Nanobody variants against a universal stress protein

The nanobody covered a surface of the universal stress protein made up of a strand near the C-terminus, the loop leading into it, a neighbouring helix and the N-terminus. All structures and binding outcomes described here were predicted by computer, and none was measured in an assay.

Target sequence: MYEHILVPTDGSDASIEALDEAFELAKQFGATVHALYVVDDAALAATGLDDMSFDTHVDDFFADMEAVGERATDRIREAAAEEGIDVVTAVVDGTPAHEIVTYADEHDIDLVVMATHGRRGVERVLLGSTTERVIRRANVPVLTVRIGAEKPSREPTE

Starting nanobody: QVQLVESGGGLVQPGGSLRLSCAASGFNFEDYLMTWVRQAPGKGPEWIADILGDISRFRDDSTKGRFTISRDNAKNTLYLQMTSLKPEDTALYYCTALTLTVDAGEEPPFYRGPGTQVTVSS

Backbone model:
């Protein structure tokens, strides 16, 4: 039924939680998981680095971000292998919502799985601008995973 | 208890029409992505169309001009109106329900009905 599930990732704990839910669906459907890391070039433009026209600085930024993306997708391949799930990984640069929708259309994605922050005890629901834009523009369903279920004493910084 | 029960299948001649129904119970029907799926003998499942709220989507153009998906929230019922039926439309047709929001760490709720057979034969 669902054969291809897309999980956009930025390497965050939230995106990893969404990946875990996508793995559960992939086991149920026998689906392939596509893990897509998008290097957001709008964040670079917003810092004004692009205005300075320093090609070396821009190239170094994208190379660093691509390396982060490759490490994140390598971890996903390892986790998928441990669970016996077929995974395809990709790292692209561009506007996250645009690249997610484009990837979904080009790779015959059946379902997108994305993280969002939880609604419990929060006065304001934070869907995230990328998630909202993907929901509005995608030609396939988007499952949102609420990341707000507290896991006691698991915060690594404190 | 969650149930999805399809009806309206049967034998029809090429060019004919059928309307399939999927009666749902045991969940908040309005909040689920409802999908029609078909499975022909010896083939994998093929999703045809889904609907969320008033927005419907079709997988490809081969069915888009001939099939219409709709829902009646007051009756908790999903419909597939099929016209201009062809022998290649012969399959088991079933509906699915998928919630589009899940808490992290919980298995996503997903439900599937037993299906109704559609046979298009000259």

Residues are numbered sequentially along each chain, not by an antibody scheme. In the starting design, CDR3 residues L100, V102 and A104 paired their backbone with the target strand at T144 and R146. Binder L98, P108 and F110 covered hydrophobic side chains nearby, while binder L33 and R57 met the target's N139–P141 loop. Each trial was built on and compared with the current lead, initially this design.

Trial 1. L33T in CDR1 and I55K in CDR2 together outperformed the starting design in silico. The smaller T33 rested against target P141 as the leucine had, and K55 grazed target I135 where the isoleucine had made no lasting contact. Binder P108 also gained contact with target E21 and L143. Neither mutation could be credited alone, and both were carried forward.

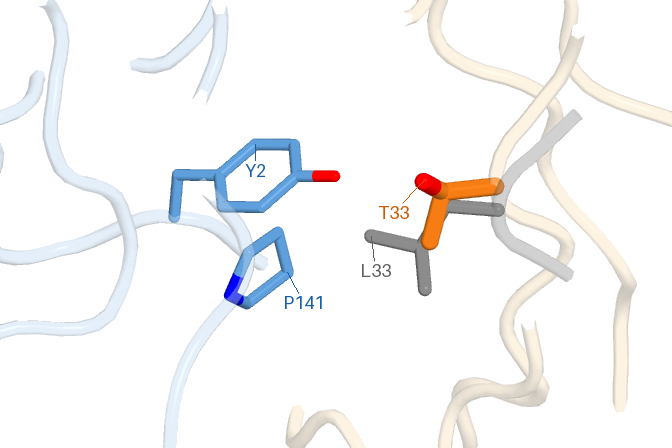
L33T beside target Y2 and P141, with the old side chain in gray, the new one in orange and target residues in blue. Only one of the repeated predictions is pictured each time, with dashes for its possible hydrogen bonds; the description keeps to bonds found in a majority of the models.

Trial 2. With L100K and F110L in CDR3, the nanobody was predicted to bind more weakly than the current lead. K100 kept the leucine's backbone hydrogen bonds to target T144. L110 still touched target F29 but exchanged M1 for L25, and binder P108 lost target L143. The aromatic ring may have filled this patch better, although the lysine could also have been responsible. Both mutations were dropped.

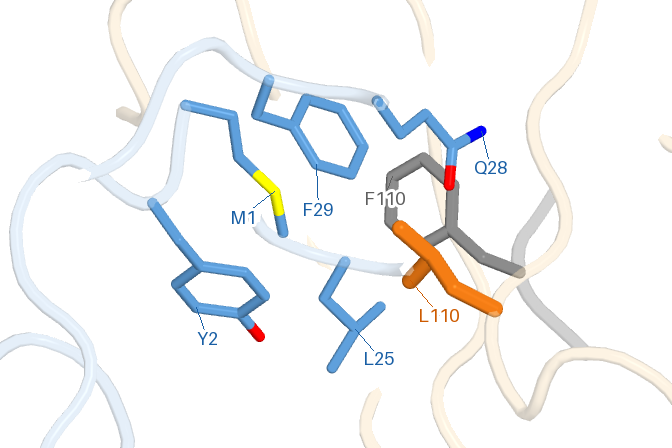
F110L among target M1, Y2, L25, Q28 and F29.

Trial 3. L100I and T101G, neighbours in CDR3, came out far behind in the prediction. In the lead, both positions hydrogen-bonded to target T144, and binder T101 also lay against target R146. The variant could not be placed reliably, so its contacts were unknown. Glycine removes the hydroxyl and loosens the backbone, which may have unsettled the strand pairing.

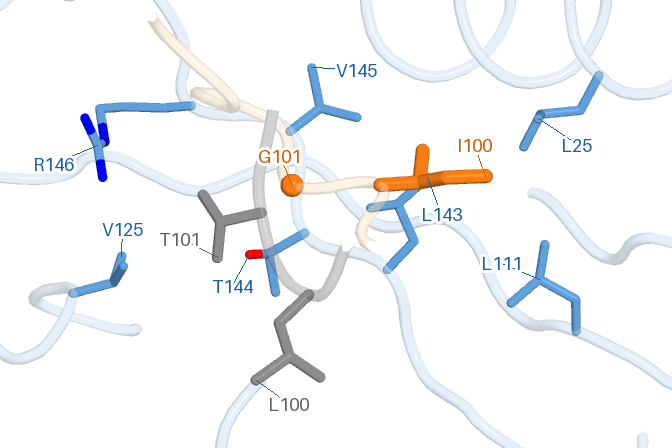
L100I and T101G overlaid on the lead's pose, near target L143, T144, V145 and R146.

Trial 4. The CDR3 pair T101E and A104K made a much poorer predicted binder. Binder T101 had hydrogen-bonded to target T144, while A104 had nestled against target E17 and I147 and paired with the backbone of R146. No dependable complex emerged. Long, charged side chains may have fitted poorly here, even with the acidic E17 near the lysine.

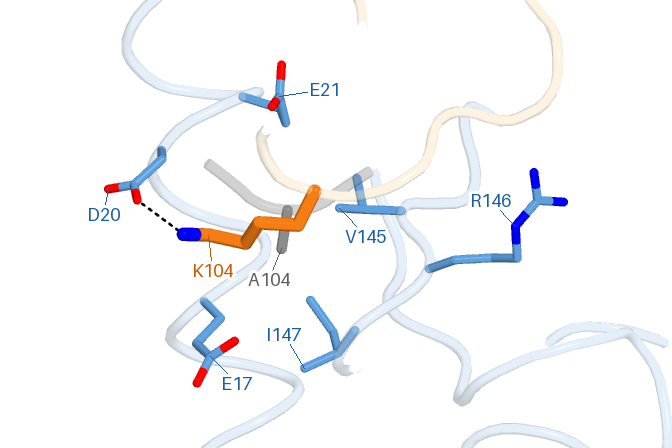
A104K with target E17, D20, E21, R146 and I147.

Trial 5. D103K with E107N, also in CDR3, was predicted to diminish binding sharply. Binder D103 had formed a salt bridge with target R146, whereas E107 had sat near the like charge of target E24. The variant's position was uncertain, but replacing a salt bridge with neighbouring positive charges plausibly cost more than neutralising E107 could repay.

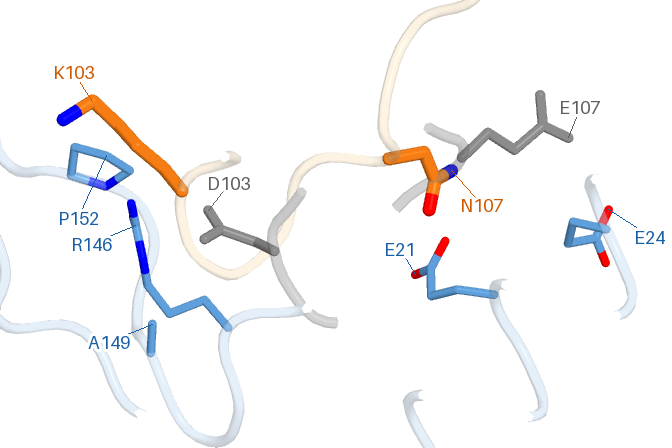
D103K and E107N overlaid on the lead's pose, with target E21, E24 and R146.

Trial 6. On its own, L98I in CDR3 underperformed the current lead by a wide margin in silico. The leucine had fitted against target Y2 and L111, and the isoleucine variant found no convincing binding mode. These residues match in size and are both hydrophobic, so the loss pointed to shape, perhaps isoleucine's branching next to the backbone.

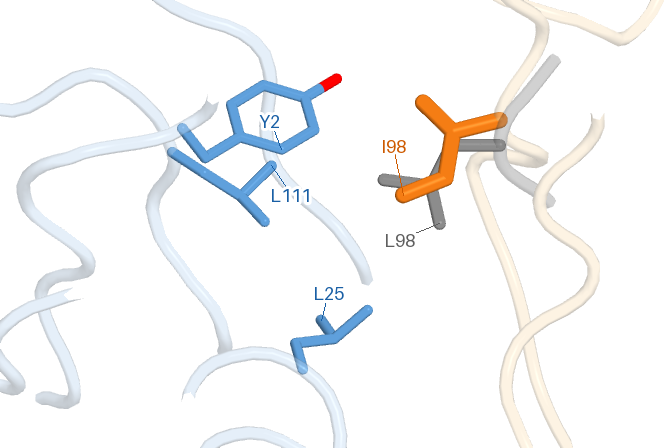
L98I beside target Y2, L25 and L111.

Trial 7. Combining D50N in CDR2 with T96L in CDR3 gave far weaker predicted binding. Binder D50 had only brushed target P141, and T96 had rested against target M1. Leucine may have crowded the target's N-terminus, but there was no trustworthy structure to show this, and the two effects were not separated.

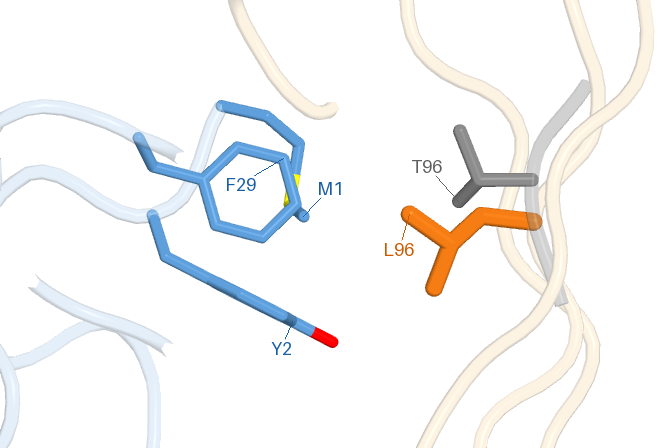
T96L near target M1, Y2 and F29.

Trial 8. R59P in CDR2 and E106R in CDR3 fell far behind the current lead in the prediction. Binder R59 had made a salt bridge with target D110, and the backbone of E106 had hydrogen-bonded to target E21. The new contacts were unresolved. Proline cannot form that salt bridge and might also have distorted the nanobody's backbone.

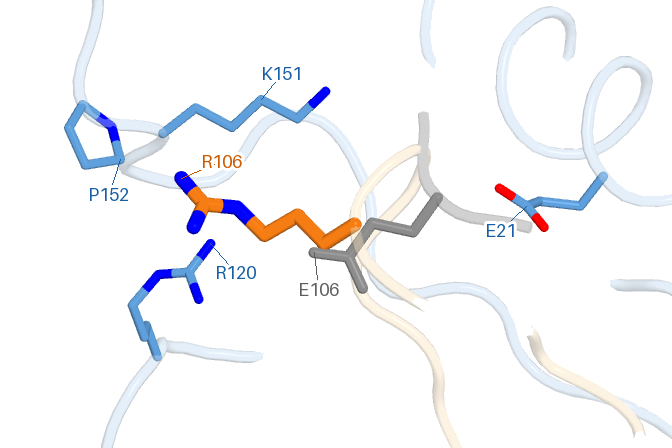
E106R with target E21, R120, K151 and P152.

Trial 9. The variant carrying R57Y in CDR2 and L100V in CDR3 was a far poorer predicted binder. Binder R57 had lain against target V140 and hydrogen-bonded to its backbone, while L100 had paired with target T144. With no settled placement for the variant, either the loss of arginine's flexible reach or valine's different shape could have mattered.

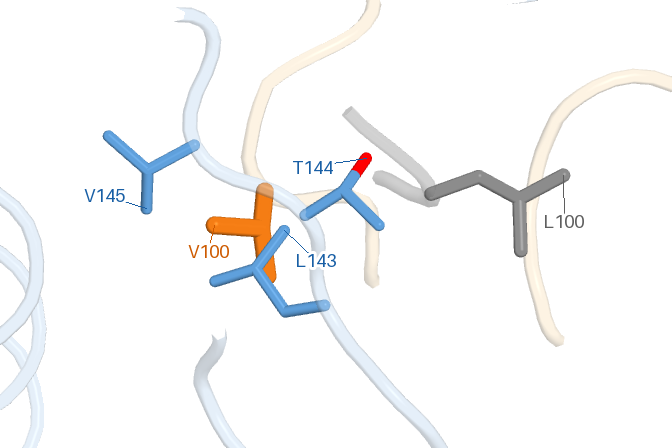
L100V overlaid on the lead's pose, beside target L143, T144 and V145.

Trial 10. D50G in CDR2 plus L100N in CDR3 underperformed heavily in silico. The lead had only a glancing contact from D50 to target P141, and L100 bonded to target T144 through its backbone, as asparagine could in principle. These contacts did not explain the loss, and the variant's own were undetermined. The trial 1 design remained the current lead.

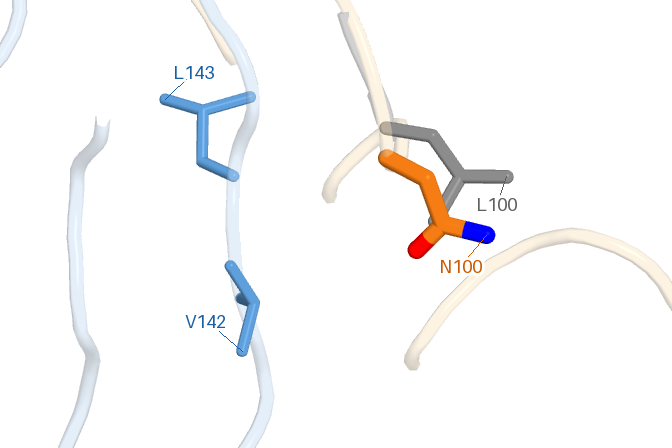
L100N beside target V142 and L143.

Trial 11. D50W in CDR2 and E107P in CDR3 were predicted to boost binding. Where the aspartate had hardly reached target P141, W50 spread across N139, V140 and P141 and hydrogen-bonded to the N139 backbone. P107 lightly touched target E21 and removed the negative charge beside E24. Binder K55 also gained hydrogen bonds to the backbone of target I135 and R136, as did binder R57 to target N139. Better loop coverage and less repulsion may both have helped, and the pair was carried forward.

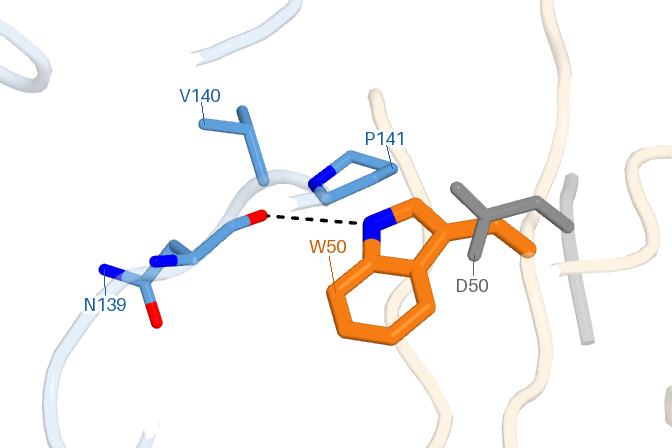
D50W with target N139, V140 and P141.

Trial 12. W50V alone came out far behind the new lead in the prediction. The tryptophan had covered target N139 through P141, and the valine variant had no well-defined position. Valine is much shorter and has no side-chain hydrogen bond donor, which suggested that hydrophobicity alone was insufficient in this design.

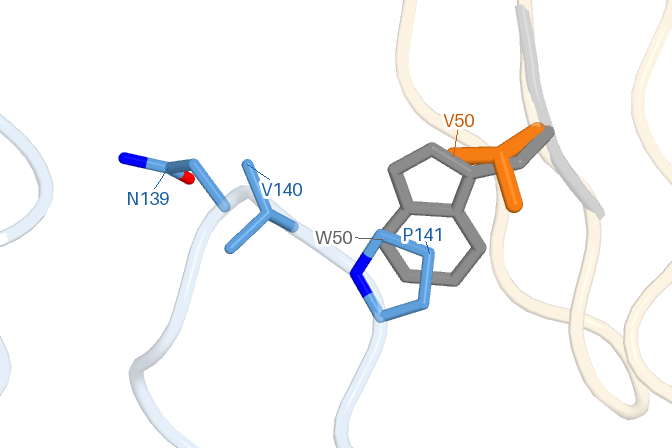
W50V overlaid on the lead's pose, beside target N139, V140 and P141.

Trial 13. The single CDR3 mutation P108N was predicted to weaken binding greatly. The proline had sat among target E21, L25 and L143, where helix meets strand. No reliable arrangement was found with asparagine, which probably matched this largely nonpolar spot poorly and left the loop more flexible.

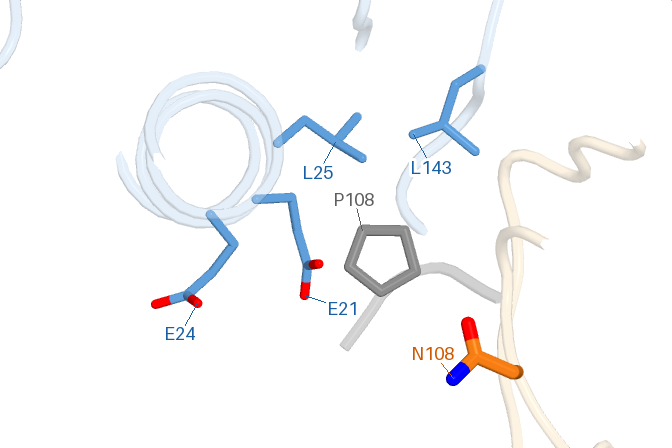
P108N overlaid on the lead's pose, among target E21, E24, L25 and L143.

Trial 14. V102Y in CDR3 produced a much poorer predicted binder. The valine had tucked against target E21 and V145 while its backbone paired with T144 and R146. The variant's geometry was uncertain, but a tyrosine ring was probably too bulky to let the backbones stay together.

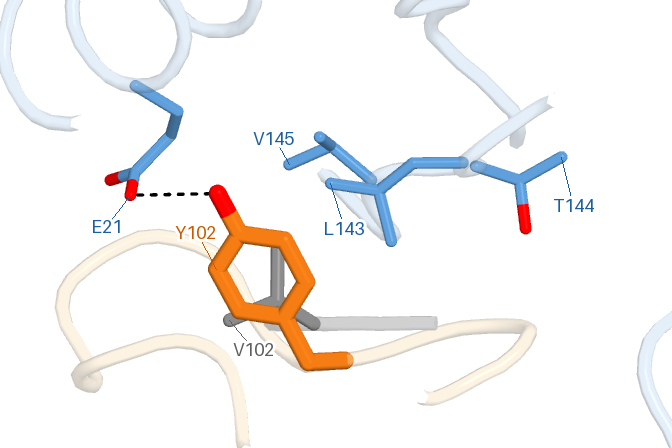
V102Y near target E21, L143, T144 and V145.

Trial 15. R57Y in CDR2, now paired with T99F in CDR3, strongly underperformed the current lead in silico. Binder R57 had touched and hydrogen-bonded to target N139, and T99 had skimmed target L143. No credible complex resulted. Both variants containing R57Y lost heavily, which cast suspicion on it without isolating it. The trial 11 design stayed in the lead.

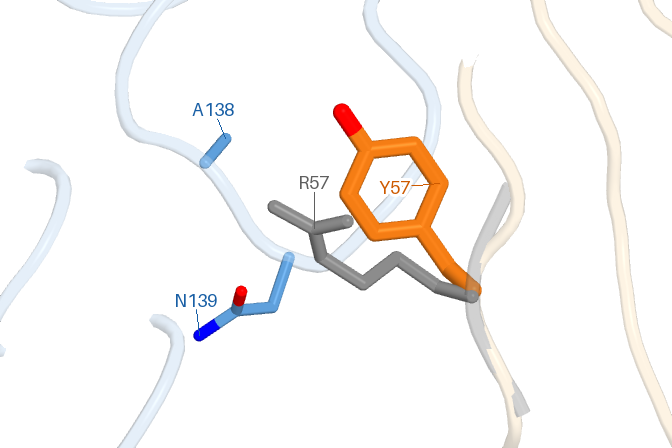
R57Y overlaid on the lead's pose, beside target A138 and N139.

Trial 16. With L52W in CDR2, the nanobody was predicted to bind far more tightly. The leucine had made no consistent contact, whereas W52 lay across target N139, V140 and P141. Binder W50 gained contact with target D110 but lost its hydrogen bond to the N139 backbone. In the framework, V37 lost contact with target M1, and W47 its hydrogen bond to target D110. The added coverage of the loop apparently outweighed these losses, and the mutation was kept.

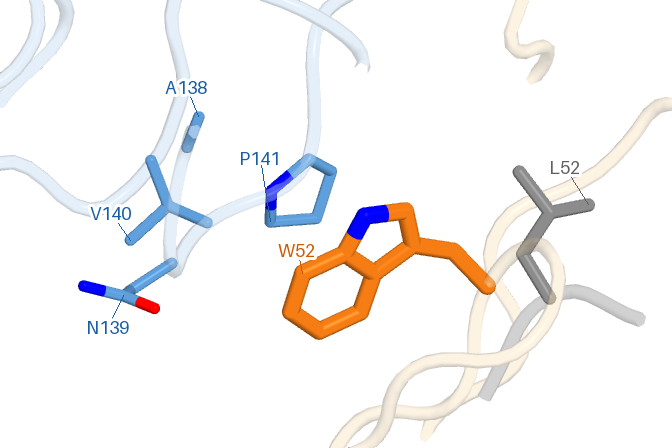
L52W with target A138, N139, V140 and P141.

The best design overall was that of trial 16, which carried L33T, D50W, L52W, I55K and E107P. It came out far ahead of the start in the prediction, with a confidently modelled interface.

Final nanobody: QVQLVESGGGLVQPGGSLRLSCAASGFNFEDYTMTWVRQAPGKGPEWIAWIWGDKSRFRDDSTKGRFTISRDNAKNTLYLQMTSLKPEDTALYYCTALTLTVDAGEPPPFYRGPGTQVTVSS

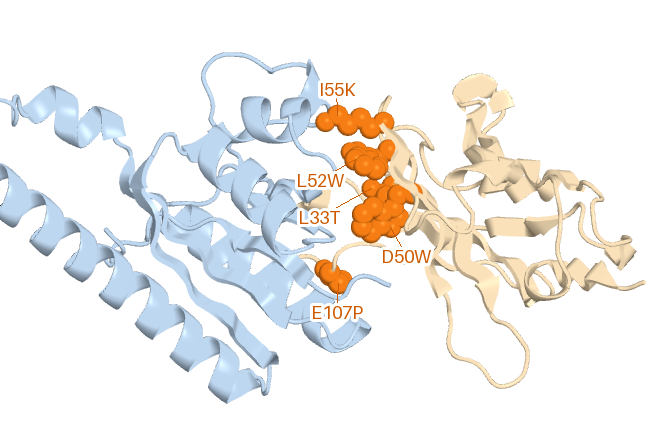
The whole final complex, with the target in pale blue, the binder in pale orange and side chains that differ from the start as orange spheres.

Against this target, the predictions favored large aromatic side chains over the N139–P141 loop. Tryptophan at binder positions 50 and 52 had the clearest support, since a single mutation tested each. Beside them, binder K55 offered hydrogen bonds to the backbone of target I135, R136 and A138, though its own contribution was never isolated.

Along the target's T144–R146 strand, the predictions favored backbone pairing by binder residues 100 to 104, with a compact valine at 102. Paired mutations gave weaker support for keeping leucine at 100, a hydroxyl at 101, an acid at 103 facing target R146 and a small residue at 104. The adjoining hydrophobic surface was best served by binder L98 and P108, and less certainly by T96 and F110 against target M1. The favored design also had an uncharged proline at 107, in place of an acid near target E24.

The mutations to avoid, on these predictions, were those that shrank binder W50, enlarged V102, made P108 polar or reshaped L98, where even isoleucine was poorly tolerated.